# Mutating a minibinder against a bacterial HEPN domain protein

An arginine sits on one helix of this binding site, close to a stretch of leucines, alanines and aromatic rings. The target was a bacterial Cthe-2314-like HEPN domain-containing protein, and the binder a 64-residue minibinder with two helices. Every structure and binding outcome here was predicted by a model, and none was measured.

Target sequence: MNEDPGVLAPSDAAIDEYQFYRQGVGFHLAHALTWLDQLSFAVELLTNYDYSKKISASRADHLIYNIENYLVRVNAAYDRALQLVNSVFHLCVHEEHVTHGVIVTNTKVQHRPTVVAKLKALRKILDAYSQDRHTIIHKHSLLDAKMRRIELFYQDAILDAMPAEKRANLKAFRATYLREFVVAKKQEFSNFNAKLALAVQDLFDVLAVEYTFQKAQFKARGF

Starting binder: MSPFASPEEEERFIRRQDRRRRRIIVRAAIRFFRPIFADGGGHPEVDRFLRALQRFFRARYRPL

Modelled complex:
């Protein structure tokens, strides 16, 4: 089949370097915002889920999955912030090489010490959960004693092995135990999300200053 | 034991925290998007893309 090579007209509205930069910043800003929104969604999943006839997972299984998912997403939030900084400063570091050390030691970034300060403040907040990132990945089975106890209480084999007259007591106890744990986690993660938002606000405000500077530099170059 | 008397009270707490988070982020995002759009849009495809992104976040983040 002969495709017309000259029919690049639909894409001949070429994106120059400034427009590519502008689009890239917008993309990474949106990515950072979406990821933060996902942390809120993860908290919603800790509430009101009824495992009964929708999936073959216990309430404990679902709770553990969502807590672990939240913790993993917290780690990714900092990486998204670093990608945004990379784009705003027009560093053009390859995505796979964008790390805390590479970004904060970059001379262009160093010329704005407020950006470095806000990145470090953001990382410190996220380190409340990510200082155990390696141990979380390798030791998810380490979930605190309460999580392990919840997991045990919701195994059918344990319930079925109990005398019938004691099963109602176990069901009531485990339901209360789970509810109290869920409430505590929702409160903890909701408060963390609010604290994180303040650090993100501070970072965004200082990055907007650099964006304005970069735009001025592009305009001076004739864009 | 539970700080919430009911599932409805729990949902209200979560929504309140989410509103606070959204208000903070939306205000910061709008301040960031403002200089991106101040150029008046030199490229129709880029402007369309950025405008779609801005609309998406205004719809998901409650207006101030």
């Amino acid at each position: 089949m002969n495709e017309d090579p000259g029919v690049l007209a639909p894409s001949d509205a070429a994106i120059d370097e400034y427009q590519f930069y502008r689009q890239g910043v917008g993309f990474h800003l949106a990515h950072a915002l979406t990821w933060l929104d996902q942390l809120s969604f993860a908290v919603e999943l800790l509430t009101n889920y009824d495992y009964s006839k929708k999936i073959s997972a216990s309430r404990a299984d679902h709770l553990i999955y969502n807590i672990e998912n939240y913790l993993v997403r917290v780690n990714a939030a900092y990486d998204r912030a670093l990608q945004l900084v990379n784009s705003v400063f027009h560093l053009c570091v390859h995505e796979e090489h964008v790390t805390h050390g590479v970004i904060v030691t970059n001379t262009k970034v160093q010329h704005r010490p407020t950006v470095v300060a806000k990145l470090k403040a953001l990382r410190k907040i996220l380190d409340a959960y990510s200082q155990d990132r390696h141990t979380i990945i390798h030791k998810h089975s380490l979930l605190d004693a309460k999580m392990r106890r919840i997991e045990l209480f919701y195994q059918d084999a344990i319930l079925d092995a109990m005398p019938a007259e004691k099963r109602a007591n176990l069901k009531a106890f485990r339901a209360t135990y789970l509810r109290e744990f869920v409430v505590a986690k929702k409160q903890e993660f909701s408060n963390f999300n609010a604290k994180l938002a303040l650090a993100v606000q501070d970072l965004f405000d200082v990055l907007a200053v650099e964006y304005t500077f970069q735009k001025a530099q592009f305009k001076a170059r004739g864009f | 034991m539970s700080p919430f008397a009911s599932p409805e009270e729990e949902e209200r707490f979560i929504r309140r925290q989410d509103r606070r988070r959204r208000r903070i982020i939306v205000r910061a995002a709008i301040r960031f998007f403002r200089p991106i759009f101040a150029d008046g849009g030199g490229h129709p495809e880029v402007d369309r893309f950025l405008r779609a992104l801005q609309r998406f976040f205004r719809a998901r983040y409650r207006p101030l």

Each mutant was compared with the baseline, the best design up to that point. Mutated positions belong to the binder, and the residues they touch belong to the target.

## 1. D18L/F37Y

Asp18 hydrogen-bonded to target Ser40, while Phe37 grazed target Arg22. Where D18L/F37Y was made, predicted affinity fell sharply. No reliable pose emerged. Leucine cannot replace aspartate's hydrogen bond, though the tyrosine could also have been responsible.

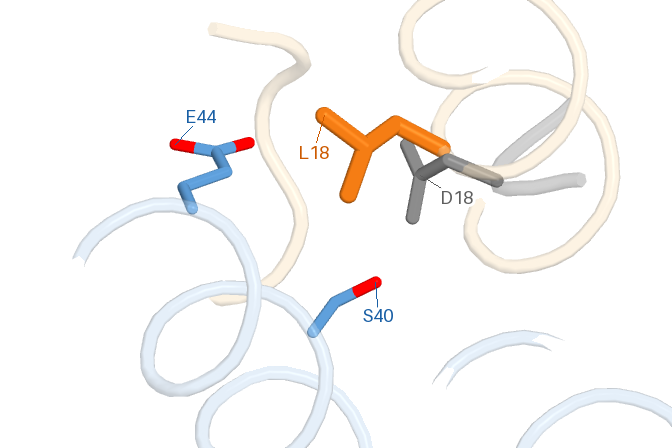
D18L beside target Ser40 and Glu44, overlaid on the baseline pose, with the old side chain gray, the new one orange and target residues blue. The close-ups each come from a single predicted structure, whose polar contacts are dashed; the text counts only contacts that most of the models share.

## 2. I36M/D47N

Ile36 packed against target Tyr211 and made a backbone hydrogen bond to Arg22, with which Asp47 formed a salt bridge. With I36M/D47N installed, the model predicted a superior binder, and this became the baseline. Met36 kept those contacts and added packing on Arg22 and Val25, while Asn47 hydrogen-bonded to Arg22. A neutral partner apparently sufficed for that arginine.

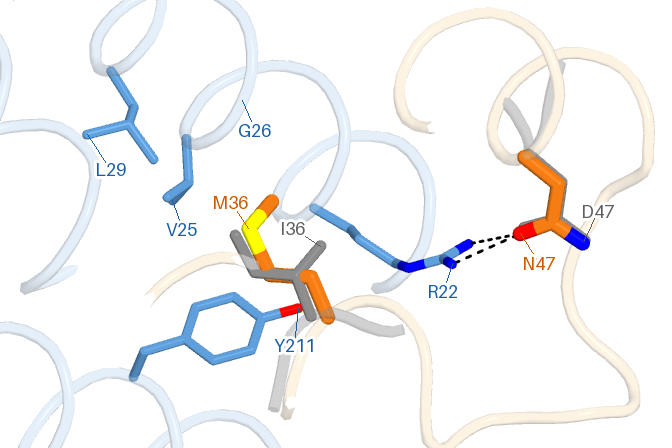
I36M/D47N with target Arg22, Val25 and Tyr211.

## 3. N47M/F49L

Asn47 hydrogen-bonded to target Arg22, and Phe49 lay against Gln23 and Phe27. N47M/F49L badly hurt predicted binding, leaving no dependable pose. Losing the polar partner for Arg22, the aromatic packing, or both could explain it.

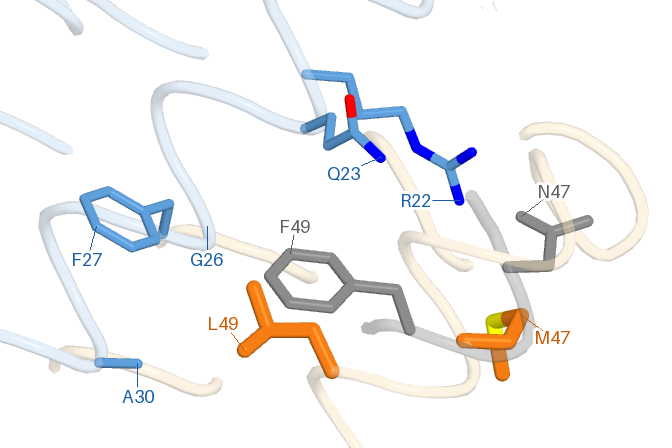
N47M/F49L overlaid on the baseline pose, near target Arg22, Gln23 and Phe27.

## 4. E10L/R31A

Glu10 rested on target Val183, and Arg31 formed a salt bridge with Asp205. When the binder took on E10L/R31A, the result was a large predicted loss of binding. The model could not place it confidently. Alanine cannot form that salt bridge, a plausible but unisolated cause.

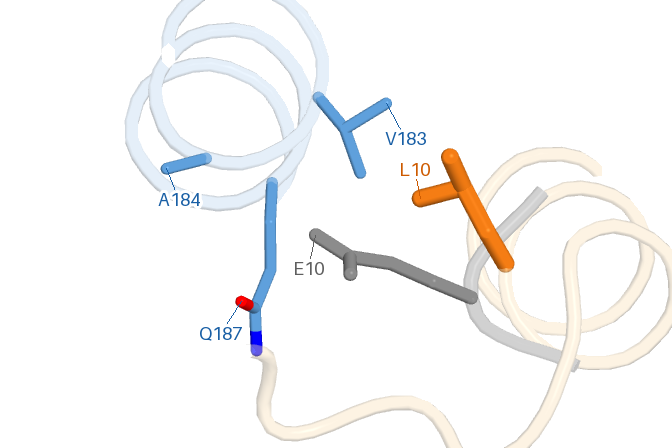
E10L overlaid on the baseline pose, near target Val183 and Gln187.

## 5. M36L/F37P

Met36 touched target Arg22, Val25 and Tyr211, while Phe37 only brushed Arg22. For M36L/F37P, the computed verdict was far worse, with no trustworthy pose. Proline lacks a backbone NH and may have distorted the helix end facing Arg22.

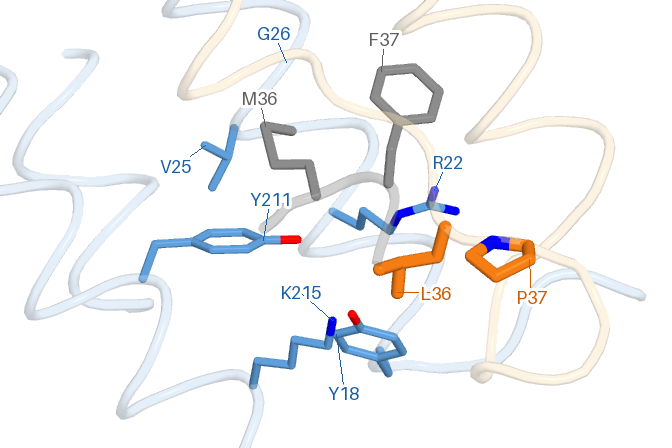
M36L/F37P overlaid on the baseline pose, near target Arg22, Val25 and Tyr211.

## 6. I24V/F57A

Ile24 packed against target Ala197, Leu198 and Gln201, and Phe57 against Ala30 and Leu33. For the I24V/F57A mutant, predicted affinity declined steeply and the pose became uncertain. Both mutations shrank nonpolar side chains, probably leaving the target's helices poorly covered.

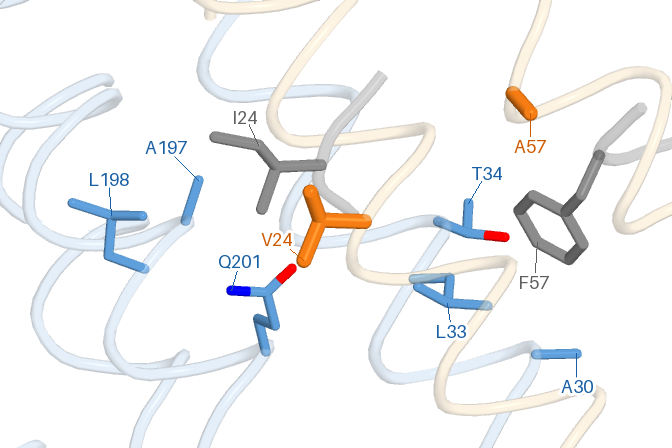
I24V/F57A overlaid on the baseline pose, near target Ala30, Leu33, Ala197 and Leu198.

## 7. Q17M/L50I

Gln17 was then only skimming target Ser190 and Asn191, and Leu50 packed on Arg22. Where Q17M/L50I was made, modelled affinity slipped. Met17 made only glancing contacts, and Ile50 still packed on Arg22. Elsewhere, binder Arg22 lost a salt bridge to target Glu44, but the contacts offered no clear explanation.

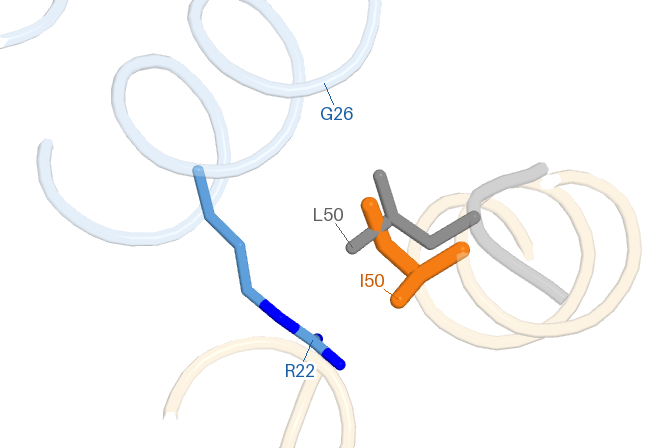
L50I with target Arg22 and Gly26.

## 8. R21A/M36I

Arg21 hydrogen-bonded to target Ser40 and packed on Asn193, Ala194 and Ala197. Met36 touched target Arg22, Val25 and Tyr211. With R21A/M36I installed, the binder was predicted to be stronger, and it became the baseline.

Ala21 made little contact, and the restored Ile36 gave up the packing on Arg22 and Val25. However, binder Gln17 gained hydrogen bonds to target Ser190 and Asn191, plus packing on Ala194. Removing the bulky arginine may have let the first helix settle closer, although R21A was never tried alone.

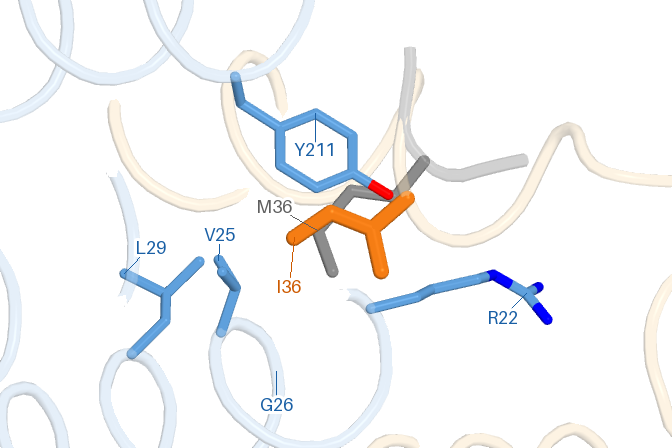
M36I with target Arg22, Val25 and Tyr211.

## 9. L53I/R62I

Leu53 packed on target Ala30, while Arg62 had no lasting contact. L53I/R62I helped predicted binding and was carried forward as the baseline. Ile53 still packed on Ala30, and Ile62 lightly touched Leu33 and Asp37. A better nonpolar fit is possible, but such small contact changes hardly explained the gain.

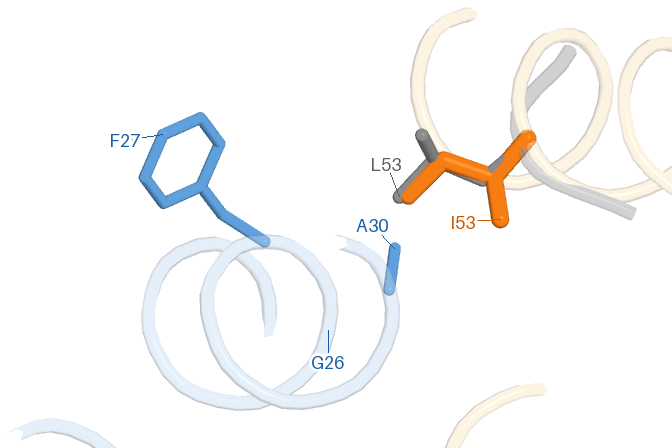
L53I with target Gly26, Phe27 and Ala30.

## 10. F32H/L50Q

Phe32 filled a hydrophobic pocket of target Val25, Leu29, Leu84, Val88, Phe204, Leu207, Ala208 and Tyr211. Leu50 lay on target Arg22. Taking on F32H/L50Q brought a large loss of predicted binding.

The pose shifted. His32 kept Phe204 and Ala208 and hydrogen-bonded to Asp205, but left the rest of the pocket, while Gln50 made no stable contact. Polar side chains probably suited these packing sites poorly.

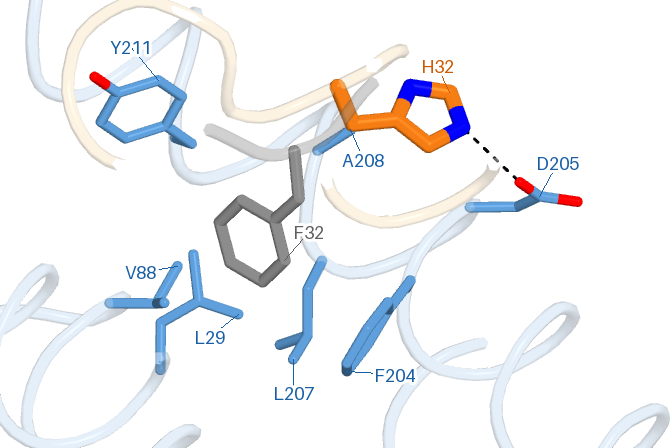
F32H with target Leu29, Val88, Phe204, Asp205 and Tyr211.

## 11. P35V/H43A

Pro35 packed on target Tyr211 and made a backbone hydrogen bond to Lys215. His43 hydrogen-bonded to the Ala13 backbone and contacted Ile15 and Gln19. The predicted call on P35V/H43A was worse. Val35 kept only Tyr211, and Ala43 only Gln19. Binder Phe37 also lost its backbone bond to target Arg22, suggesting that the turn between the helices sat less well.

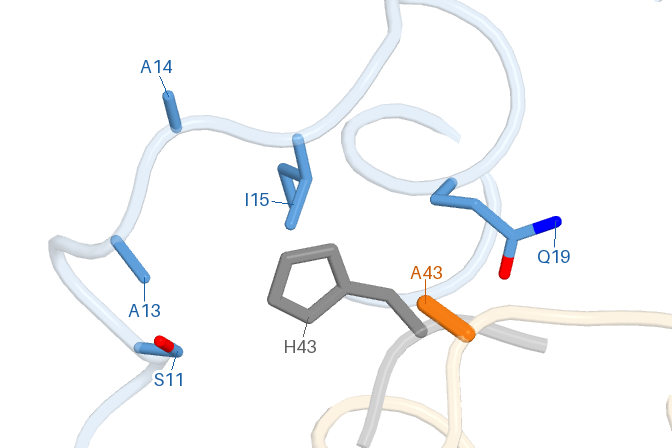
H43A with target Ala13, Ile15 and Gln19.

## 12. F49Y/F57S

Phe49 lay against target Gln23 and Phe27, and Phe57 against Ala30 and Leu33. For the F49Y/F57S mutant, computed affinity declined greatly. Tyr49 kept its partners, whereas Ser57 scarcely reached its own. Together with mutant 6, this suggested that position 57 needs nonpolar bulk, though both tests included another mutation.

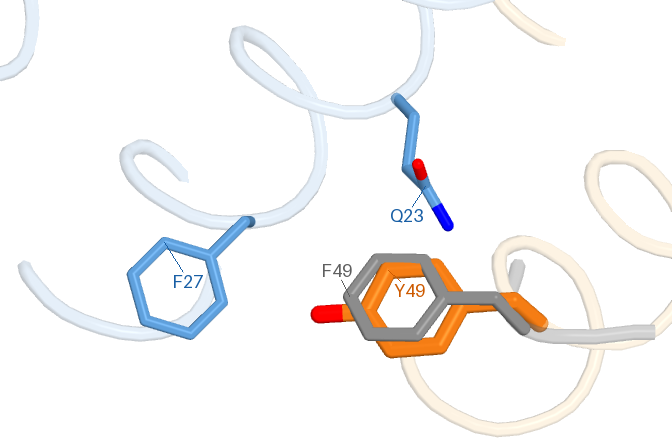
F49Y with target Gln23 and Phe27.

## 13. Q17F/R51Y

Gln17 hydrogen-bonded to target Ser190 and Asn191 and packed on Ala194, while Arg51 had no persistent partner. Where Q17F/R51Y was made, predicted affinity dropped a long way. Neither new ring held a contact with the target. Phenylalanine cannot reproduce the amide's hydrogen bonds, and as in mutant 7, a nonpolar residue seemed ill suited to this polar patch.

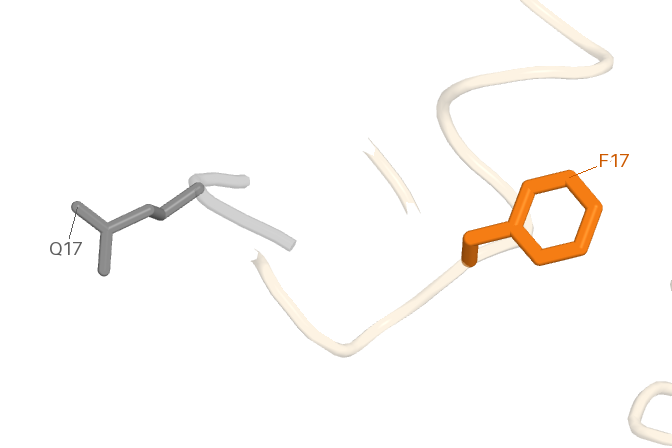
Q17F, with the baseline overlaid on the mutant's pose and no target residue near enough to draw.

## 14. A21S/H43N

Ala21 grazed target Asn193, Ala194 and Ala197, while His43 contacted Ala13, Ile15 and Gln19. With A21S/H43N installed, the model predicted a roughly equivalent binder, so the baseline stayed. Ser21 behaved like alanine, and Asn43 kept only packing on Gln19. The histidine's other contacts thus looked dispensable, casting more suspicion on P35V in mutant 11.

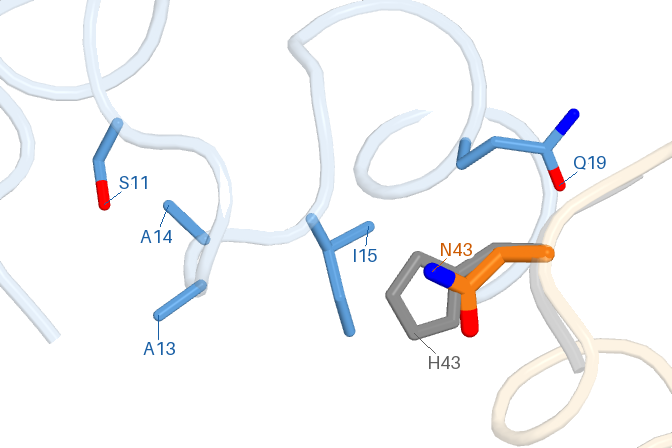
H43N with target Ala13, Ile15 and Gln19.

## 15. F13K/D39E

Phe13 packed on target Gln187. Asp39 hydrogen-bonded to Tyr18 and Gln19, packed on Arg22 and formed a salt bridge with Lys219. F13K/D39E left predicted binding about the same and was not kept. Lys13 had no lasting contact, while Glu39 lost Gln19 but paired with both Lys215 and Lys219. The effects may have been small or may have cancelled.

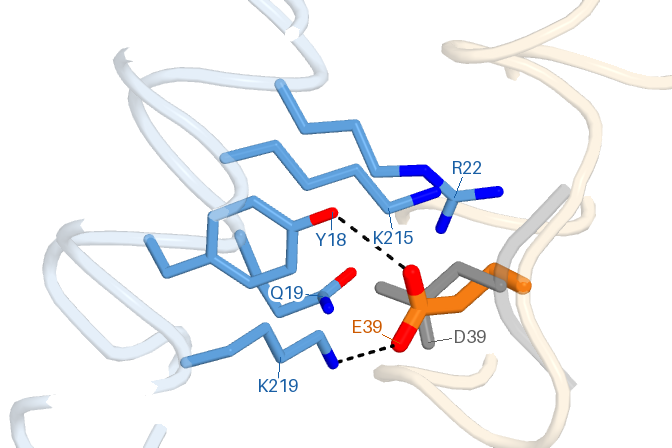
D39E with target Tyr18, Arg22, Lys215 and Lys219.

## 16. F37G/I53E

Phe37 made a backbone hydrogen bond to target Arg22, and Ile53 packed on Ala30. Adopting F37G/I53E caused a severe predicted loss of binding, with no credible pose. Glutamate would put charge against a nonpolar surface, and glycine may have loosened the helix end.

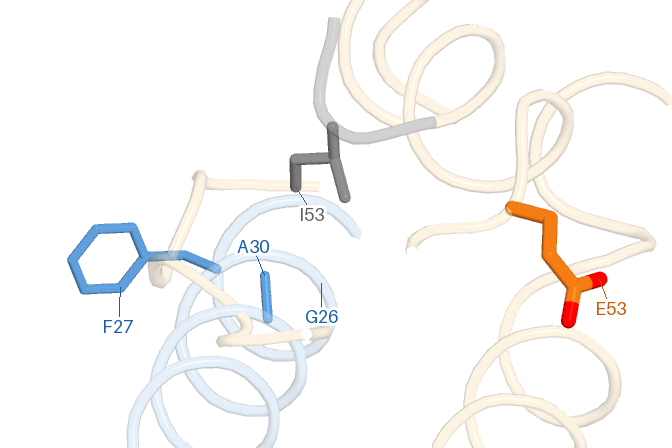
I53E overlaid on the baseline pose, near target Gly26, Phe27 and Ala30.

## What the predictions favored

The best design was mutant 9, which differed from the start by R21A/D47N/L53I/R62I. It was predicted to bind far better than the starting binder, with a confidently modelled interface.

Final binder: MSPFASPEEEERFIRRQDRRARRIIVRAAIRFFRPIFADGGGHPEVNRFLRAIQRFFRARYIPL

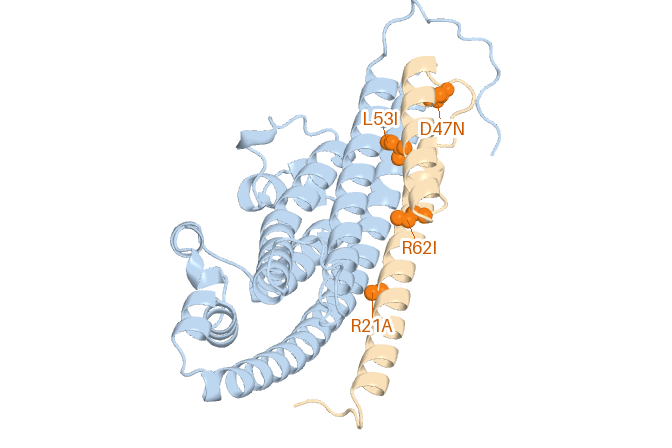
The final complex, with the target pale blue, the binder pale orange and side chains that differ from the start as orange spheres.

Because mutations came in pairs, preferences at single positions remain inferences. The predictions favored a hydrophobic center, with binder Phe32 in the pocket around target Leu29 and Phe204. Binder Ile24 covered target Ala197, Ile53 and Phe57 covered Ala30, Phe49 met Phe27, and Leu50 lay along Arg22.

Around that center, the predictions favored matched polar groups: binder Gln17 for target Ser190 and Asn191, Asp18 for Ser190, Arg31 for Asp205, Asn47 for Arg22, and an acid at position 39 for Lys219. A small residue suited position 21, while positions 13 and 43 appeared more forgiving.

The changes to avoid, by these predictions, were shrinking the hydrophobic side chains or making them polar, putting nonpolar residues at 17, 18, 31 or 47, and disturbing Pro35 or Phe37. Every mutant that replaced Phe37 lost its reliable pose.